Editing a nanobody against a staphylococcal glutaredoxin family protein

A phenylalanine at the start of a helix sat in the middle of this site, with nanobody side chains gathered around its ring. It belonged to the target, a glutaredoxin family protein from Staphylococcaceae, or possibly one domain of it. Nothing here was measured: every structure and every outcome is a prediction.

Target sequence: MRLKLLMRNNCKLCDDAMIQLKLALDGFEDVGYESINIDFDDTLQEKYMLRIPVIMHQDKVIQEGIIDFFTIHEYIDGYFTHLGE

Starting nanobody: EVQLVESGGGVVQPGGSLRLSCAASGFTSSLYMDYWYRQAAGIERELIASIFSSGRPRYVKSVKGRFTISRDNSENTMYLQMNSLRAEDTGLYYCAKATFEPLGSRRRLRVTKMYWGQGTLVTVSS

Predicted structure:
Amino acid sequence: MRLKLLMRNNCKLCDDAMIQLKLALDGFEDVGYESINIDFDDTLQEKYMLRIPVIMHQDKVIQEGIIDFFTIHEYIDGYFTHLGE
Amino acid sequence: EVQLVESGGGVVQPGGSLRLSCAASGFTSSLYMDYWYRQAAGIERELIASIFSSGRPRYVKSVKGRFTISRDNSENTMYLQMNSLRAEDTGLYYCAKATFEPLGSRRRLRVTKMYWGQGTLVTVSS
Repeated sequence: MRLKLLMRNNCKLCDDAMIQLKLALDGFEDVGYESINIDFDDTLQEKYMLRIPVIMHQDKVIQEGIIDFFTIHEYIDGYFTHLGE
Repeated sequence: EVQLVESGGGVVQPGGSLRLSCAASGFTSSLYMDYWYRQAAGIERELIASIFSSGRPRYVKSVKGRFTISRDNSENTMYLQMNSLRAEDTGLYYCAKATFEPLGSRRRLRVTKMYWGQGTLVTVSS
């Protein structure tokens, strides 16, 4: 399972989102994330510039704007429960 | 001031049991998550178990079925019951607490602070 964090540099909400995301991932053995700086992709910038930070999984938005630990943690936990792990 | 103090570590033979305690003082939040971490010499600290304030525990595969988290909320104390101990369980064991603030609902909880204990040493050797 790999989550995406859409972000940009010099973004306080993005910095806060990364803290929440890292804590939510901790203890899940097969979960990672990647950061995507939207400023390197004009299409992403146009679509997400006013929405960052954005947490995505499989091209679905899980959460955007103000990111919280619990939403992410419960999404991951629900994903593995659905898979029967 | 929030303080976490672990106790109950010691030396035990393989197959043995220990019960760790994490006593919290100065802690008043009702929205929190409790954690147990461990760290063997020369490697990163790893999360091994967690439990949300509403009581749903989670365990990593290496300890599931052998370790059990529990709480005594009247004493502000969390426990880790460790059974069937193995040499690879040797390490320094830390408790931690994460506190939250709600973002308009109980389904959106932002971590505001992490508190850490000093650790208690568990040695499993023959």

Residues are numbered sequentially along each chain, without an antibody scheme. That phenylalanine was the target's F69. Together with F70, I19 and L23 it offered a hydrophobic surface, bordered by acidic residues such as D16, D68, E74 and D77. The nanobody's third binding loop, CDR3, ran along target residues 68 to 71, its CDR2 reached F70 and D77, and its framework leaned on the target loop from D26 to E29. Each step edited the incumbent, meaning the best nanobody so far.

Step 1 combined F100L, R108P and M114L in CDR3. F100 had rested on target F69, R108 had made a salt bridge to target D68 and a hydrogen bond to the I66 backbone, and M114 had no lasting contact. Predicted affinity went down. No reliable bound structure emerged, though proline may have distorted the stretch of CDR3 that paired with the target's backbone.

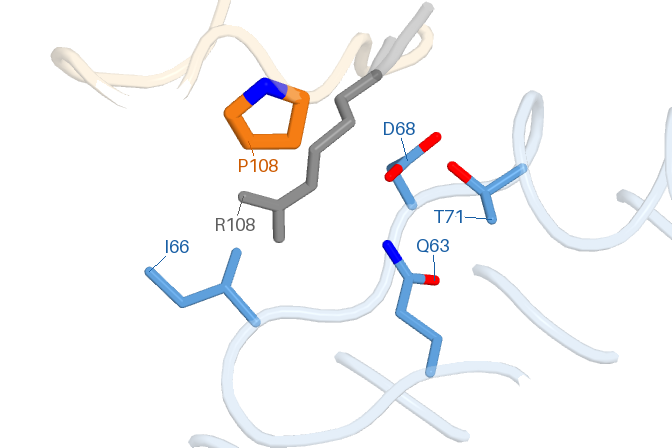
R108P near target Q63, I66, D68 and T71, with the old side chain gray, the new one orange and target residues blue. Here and below, any dashes link polar atoms that lie close in one sampled model; only those that persist from model to model count as bonds in the text.

Step 2 made R58Y in CDR2 with R108W and R110Q in CDR3. These arginines had met the target's F28, D68 and D16 respectively, the last two through salt bridges. Relative to the incumbent, this was a far poorer predicted binder. Its placement was uncertain, but removing so much positive charge plausibly suited an acidic site badly.

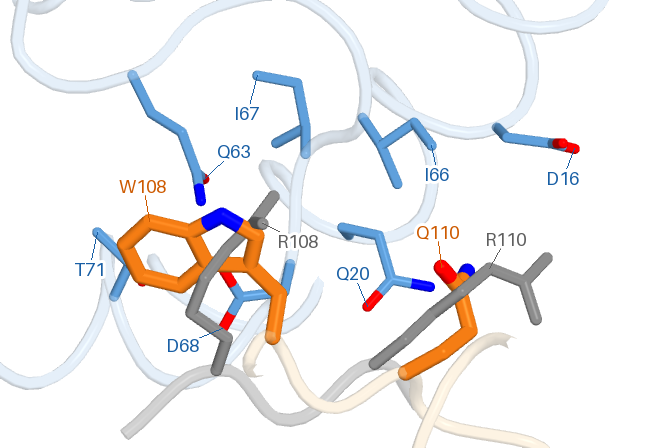
R108W and R110Q, overlaid on the earlier pose, with target D16, Q20, Q63, I66, I67, D68 and T71.

Step 3 tried R58M, R110H and V111W. R58 had touched target F28, R110 had engaged target D16 and Q20, and V111, in CDR3, had nestled against target L23 and F69. With these edits, the nanobody was expected to bind worse. Lost charge or tryptophan's bulk could have been responsible, and there was no dependable pose to decide between them.

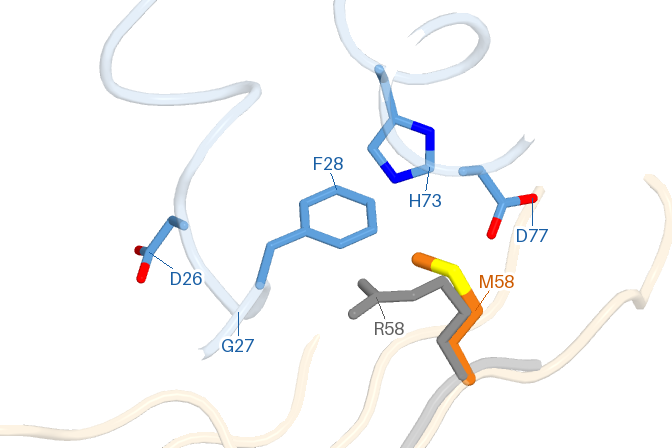
R58M, overlaid on the earlier pose, with target D26, G27, F28, H73 and D77.

Step 4 put L103R, R106G and R108G into CDR3. L103 had grazed target I66 and D68, R106 had brushed target F70, and R108 had paired with D68. Predicted affinity fell sharply. The new contacts could not be established, but the glycines may have made the loop floppier and costlier to order.

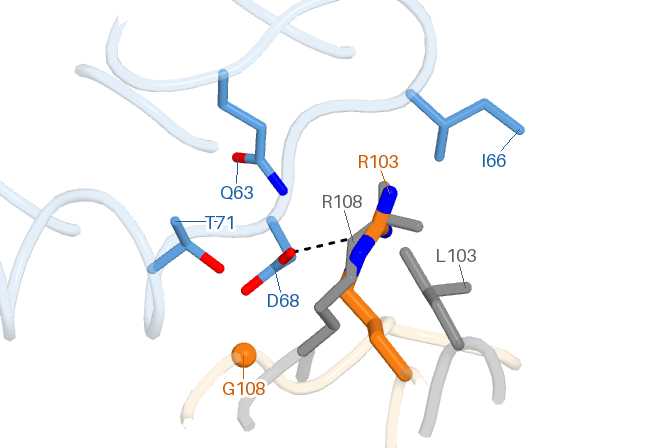
R108G and L103R with target Q63, I66, D68 and T71.

Step 5 was P57I, at a CDR2 position with no persistent target contact. It made the nanobody a far better predicted binder than the incumbent, and was carried forward. I57 had no steady contact either, and the binder's V60 lost its packing on target E29, so the contacts did not explain the gain. Removing proline may have let the neighbouring R56 and R58 settle more comfortably.

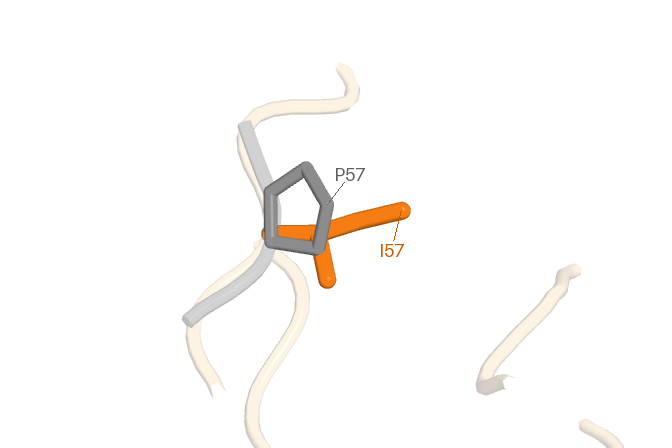
P57I, with no target residue close enough to draw.

Step 6 made V111F alone. The valine had lain against target L23 and F69 while its backbone hydrogen-bonded to Q20. Given this edit, the nanobody was expected to bind much worse. No trustworthy pose showed why this incumbent took the larger side chain so poorly.

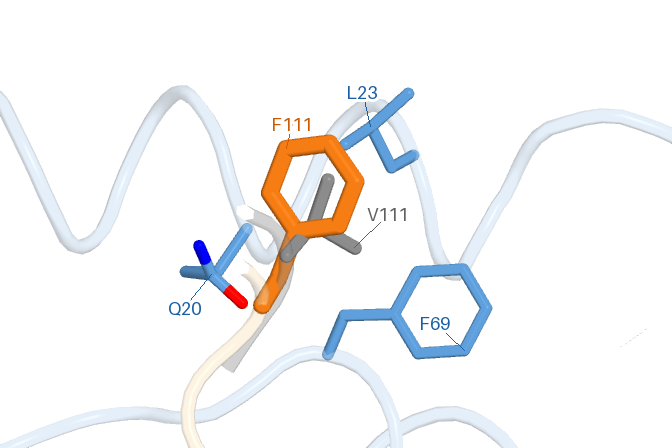
V111F with target Q20, L23 and F69.

Step 7 paired F52L and R58E in CDR2. F52 had packed against target F70, while R58 had touched target F28 and hydrogen-bonded to the G27 backbone. Predicted affinity dropped steeply, and the bound arrangement was unclear. Leucine may have covered F70 less well, and glutamate may have been repelled by nearby target acids.

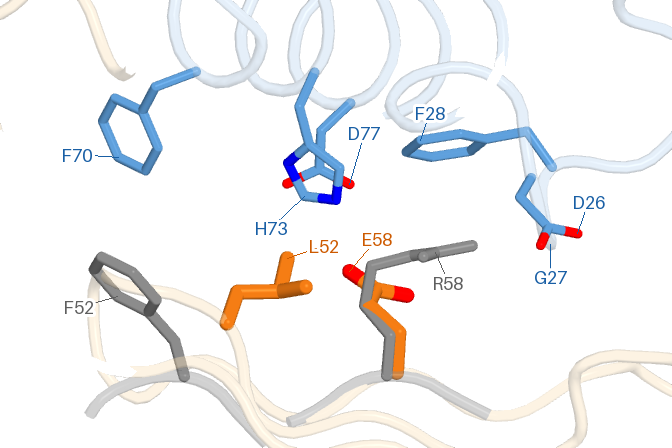
R58E and F52L, overlaid on the earlier pose, with target D26, G27, F28, F70, H73 and D77.

Step 8 brought R56N, R108Y and L109W. R56 had formed salt bridges with target E74 and D77, R108 had leaned on target D68, and L109 had covered target F70 while its backbone bonded to D68, F69 and F70. The variant was computed to be a far poorer binder than the incumbent. It had no reliable pose, so lost salt bridges and crowding of the paired backbones remained only possibilities.

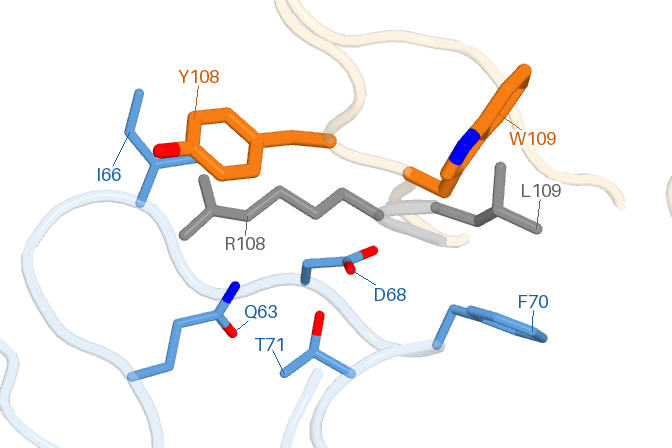
L109W and R108Y with target Q63, I66, D68, F70 and T71.

Step 9 combined S29F in CDR1 with V111F. S29 had no regular target contact, and V111 still sat against target L23 and F69. With both edits the nanobody was expected to bind better, and it became the incumbent. F111 now packed against target I19 and L23 and kept the backbone bond to Q20, while the binder's R110 stopped packing on Q20. F29 made no steady contact, yet it was the only difference from step 6. It may have shifted the loops so that the ring at 111 could fit, although the contacts did not reveal how.

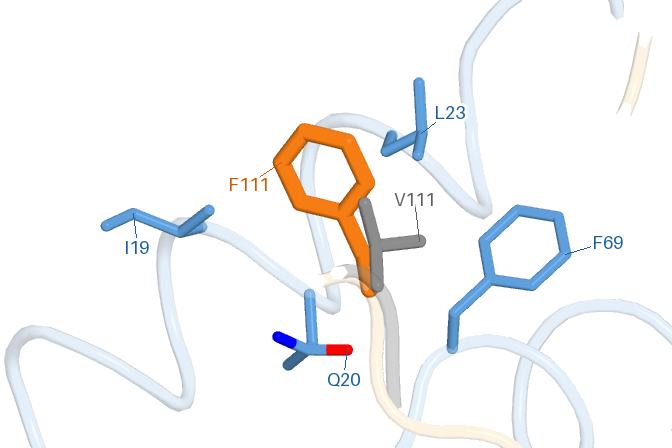
V111F with target I19, Q20, L23 and F69.

Step 10 tried R58Y, R107W and R108I. In this incumbent R58 had touched target F28 and paired with D77, R107 had skimmed target D68, F70 and T71, and R108 had held target D68 and I66. Predicted affinity went far down, leaving no credible pose. As in step 2, trading arginines for bulky neutral residues probably reduced attraction to the acidic surface.

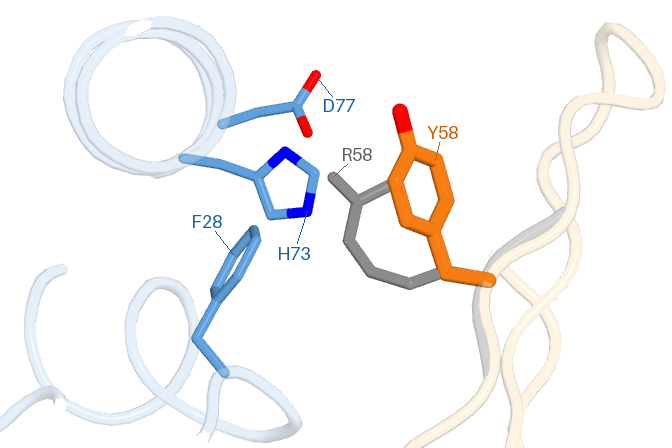
R58Y, overlaid on the earlier pose, with target F28, H73 and D77.

Step 11 made L31I, R56K and R106P, one in each CDR. L31 had no stable contact, R56 had paired with target E74 and D77, and R106 had only grazed target F70. The result was a better predicted binder than the incumbent, and all three edits were kept. K56 preserved the salt bridges, I31 stayed uninvolved and P106 still grazed F70. Proline might have stiffened CDR3 usefully, but the contacts offered no explanation and no single edit could take the credit.

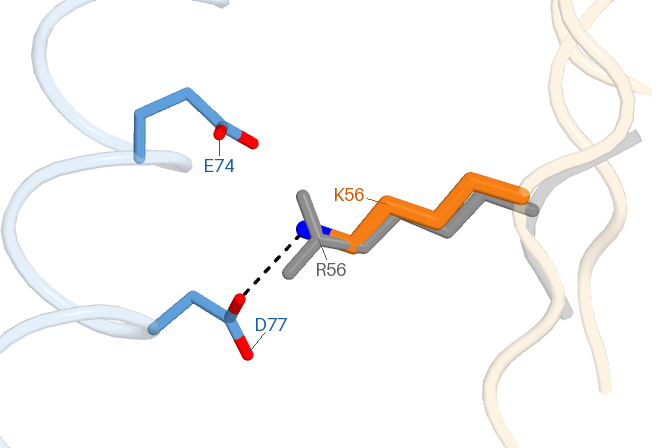
R56K with target E74 and D77.

Step 12 was L109Y, where leucine had covered target F70 and bonded through its backbone to D68, F69 and F70. With tyrosine, the nanobody was expected to bind about as well, so the incumbent stayed. Y109 retained those contacts. Elsewhere, binder L103 gained packing on target D68 and binder Y37 lost packing on target D26. The position probably tolerated the swap because its main chain did much of the work.

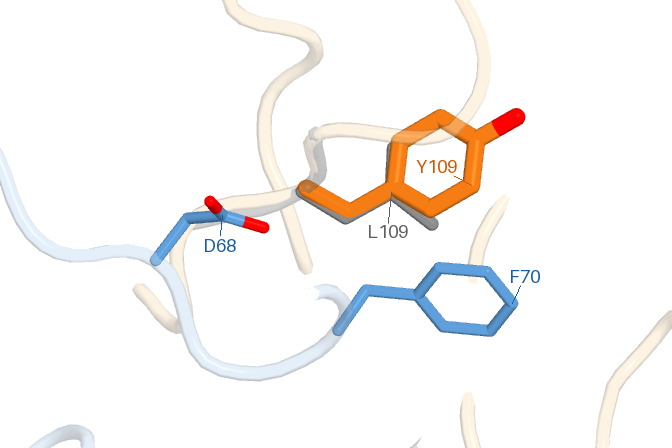
L109Y with target D68 and F70.

Step 13 made F111P, replacing a residue that had lain against target I19 and L23 and bonded to Q20. Predicted affinity fell a long way. The complex was too uncertain to read, but proline lacks both the ring's reach and a backbone NH, so packing and hydrogen bonding could both have suffered.

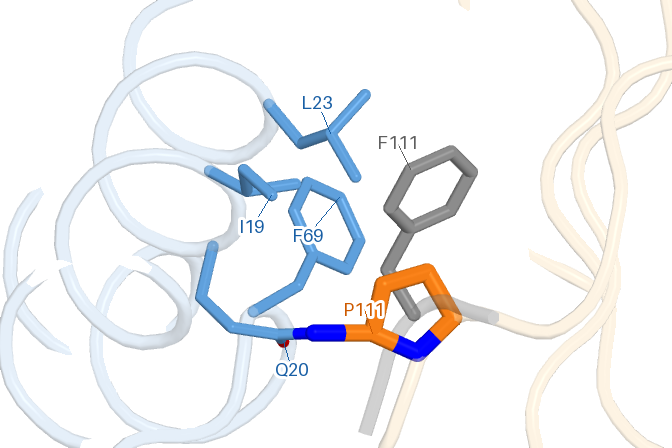
F111P with target I19, Q20, L23 and F69.

Step 14 joined K56I and R107L. K56 had bridged to target E74 and D77, and R107 had rested on target F70. Relative to the incumbent, this was a much poorer predicted binder, with no settled pose. Isoleucine cannot form salt bridges, a likely cost, though the edit at 107 may also have contributed.

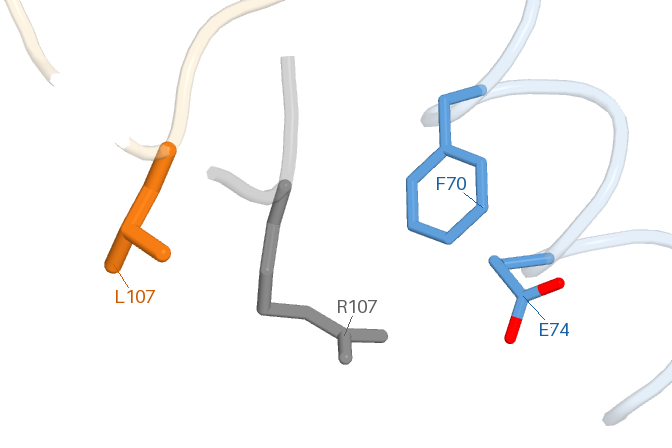
R107L, overlaid on the earlier pose, with target F70 and E74.

Step 15 made R108K and R110E, at the arginines paired with target D68 and D16 respectively. Given these edits, the nanobody was expected to bind far worse. No firm contacts could be assigned. Glutamate facing D16 was the more obvious suspect, since lysine kept its charge, but neither edit was tested alone.

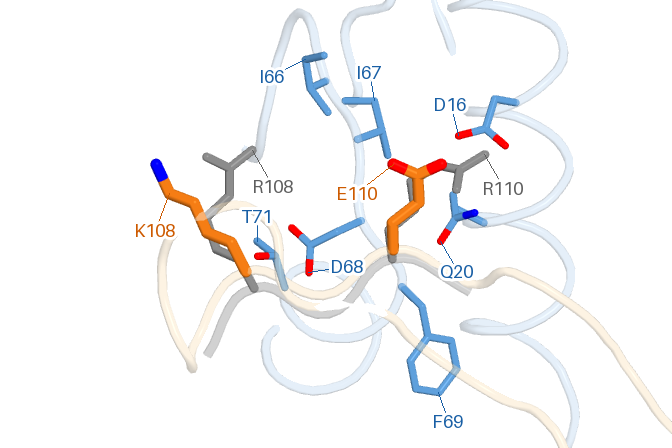
R108K and R110E, overlaid on the earlier pose, with target D16, Q20, I66, I67, D68, F69 and T71.

Step 16 tried M33T, F100P and R107I. M33, in CDR1, and F100 had both pressed on target F69, and R107 on target F70. Predicted affinity declined greatly, and the pose became unreliable. Threonine and proline may have dismantled the hydrophobic cradle around F69.

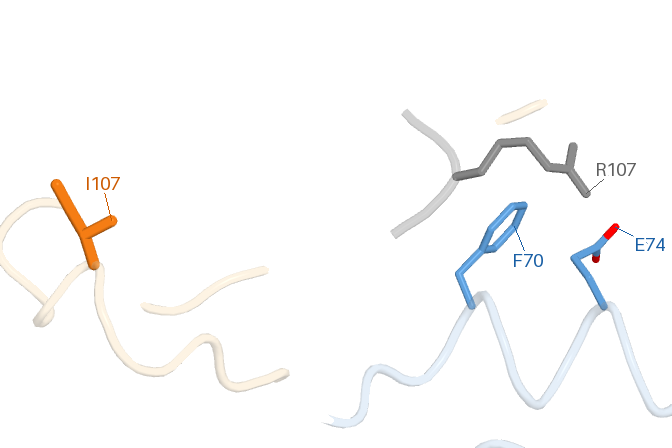
R107I, overlaid on the earlier pose, with target F70 and E74.

Step 17 paired R58W with R110K. R58 had lain on target F28, and R110 had bridged to target D16. The variant was modelled as a far poorer binder than the incumbent and could not be placed with confidence. Tryptophan may have been too bulky, or lysine too short to replace arginine.

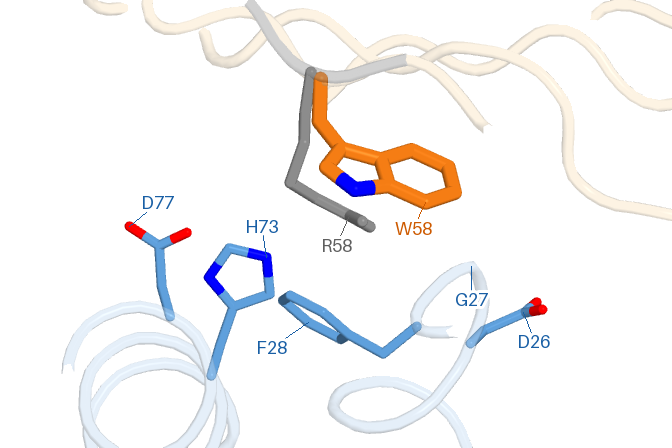
R58W, overlaid on the earlier pose, with target D26, G27, F28, H73 and D77.

Step 18 combined F100L and R108N. F100 had touched target F69, and R108 had held target D68 and the I66 backbone. With these edits the nanobody was expected to bind much as before, and they were not kept. L100 still met F69, and N108 hydrogen-bonded to target D68 and T71. Binder F111 gained packing on F69, while binder R107 lost it on F70. Hydrogen bonds apparently could stand in for this salt bridge, at least alongside L100.

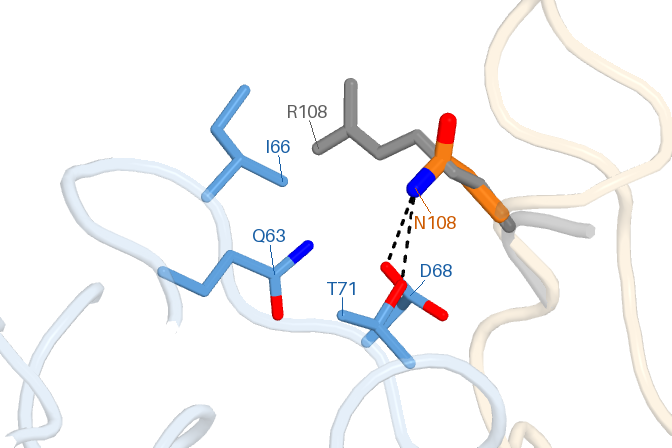
R108N with target Q63, I66, D68 and T71.

Step 19 made K56R and K113E. K56 had paired with target E74 and D77, while K113, in CDR3, had no consistent contact. Predicted affinity stayed about the same, and the incumbent remained. R56 bridged only to E74, and E113 found no steady partner, suggesting that either positive residue could serve at 56.

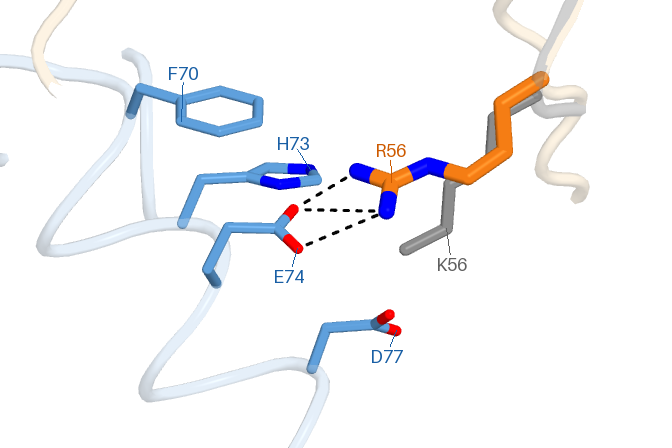
K56R with target F70, H73, E74 and D77.

The best design overall came from step 11 and carried S29F, L31I, R56K, P57I, R106P and V111F. It was predicted to bind far better than the start, with a confidently modelled interface.

Final nanobody: EVQLVESGGGVVQPGGSLRLSCAASGFTFSIYMDYWYRQAAGIERELIASIFSSGKIRYVKSVKGRFTISRDNSENTMYLQMNSLRAEDTGLYYCAKATFEPLGSPRRLRFTKMYWGQGTLVTVSS

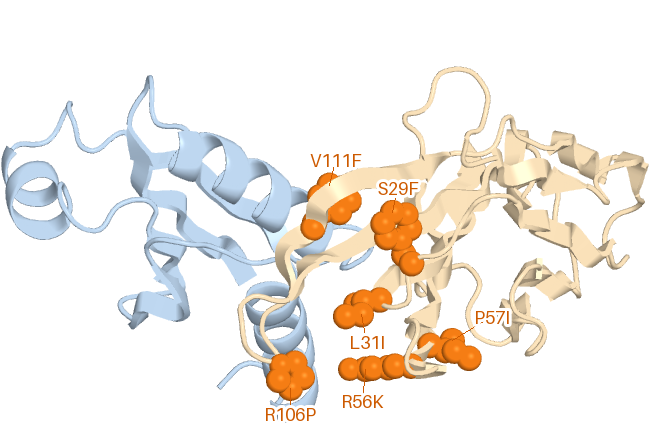
The whole final complex, with the target pale blue, the binder pale orange and side chains that differ from the start as orange spheres.

The predictions favored a binder that covered the target's hydrophobic centre, with M33 and F100 on target F69, and F52, R107 and L109 on target F70. The backbone at binder position 109 paired with the target's, carrying either leucine or tyrosine. Position 111 suited a hydrophobic side chain facing target L23, though phenylalanine succeeded only alongside S29F. Framework residues Y37, L47, V60 and K61 held the target loop from D26 to D30 and were never edited. Loop shape probably mattered too, since the one large gain, P57I, came at a position without steady contact.

Around that centre, the predictions favored partners for the target's acids: lysine or arginine at 56 for E74 and D77, arginine at 110 for D16, and arginine or a hydrogen-bonding asparagine at 108 for D68. Every variant that replaced the binder's R58, R107 or R110 fared worse, though always with other edits present. With that same caution about combined edits, the predictions argued against acids at 58 or 110, hydrophobic replacements for the charged contacts, and proline at 100 or 108. Proline at 111 was strongly disfavored even on its own.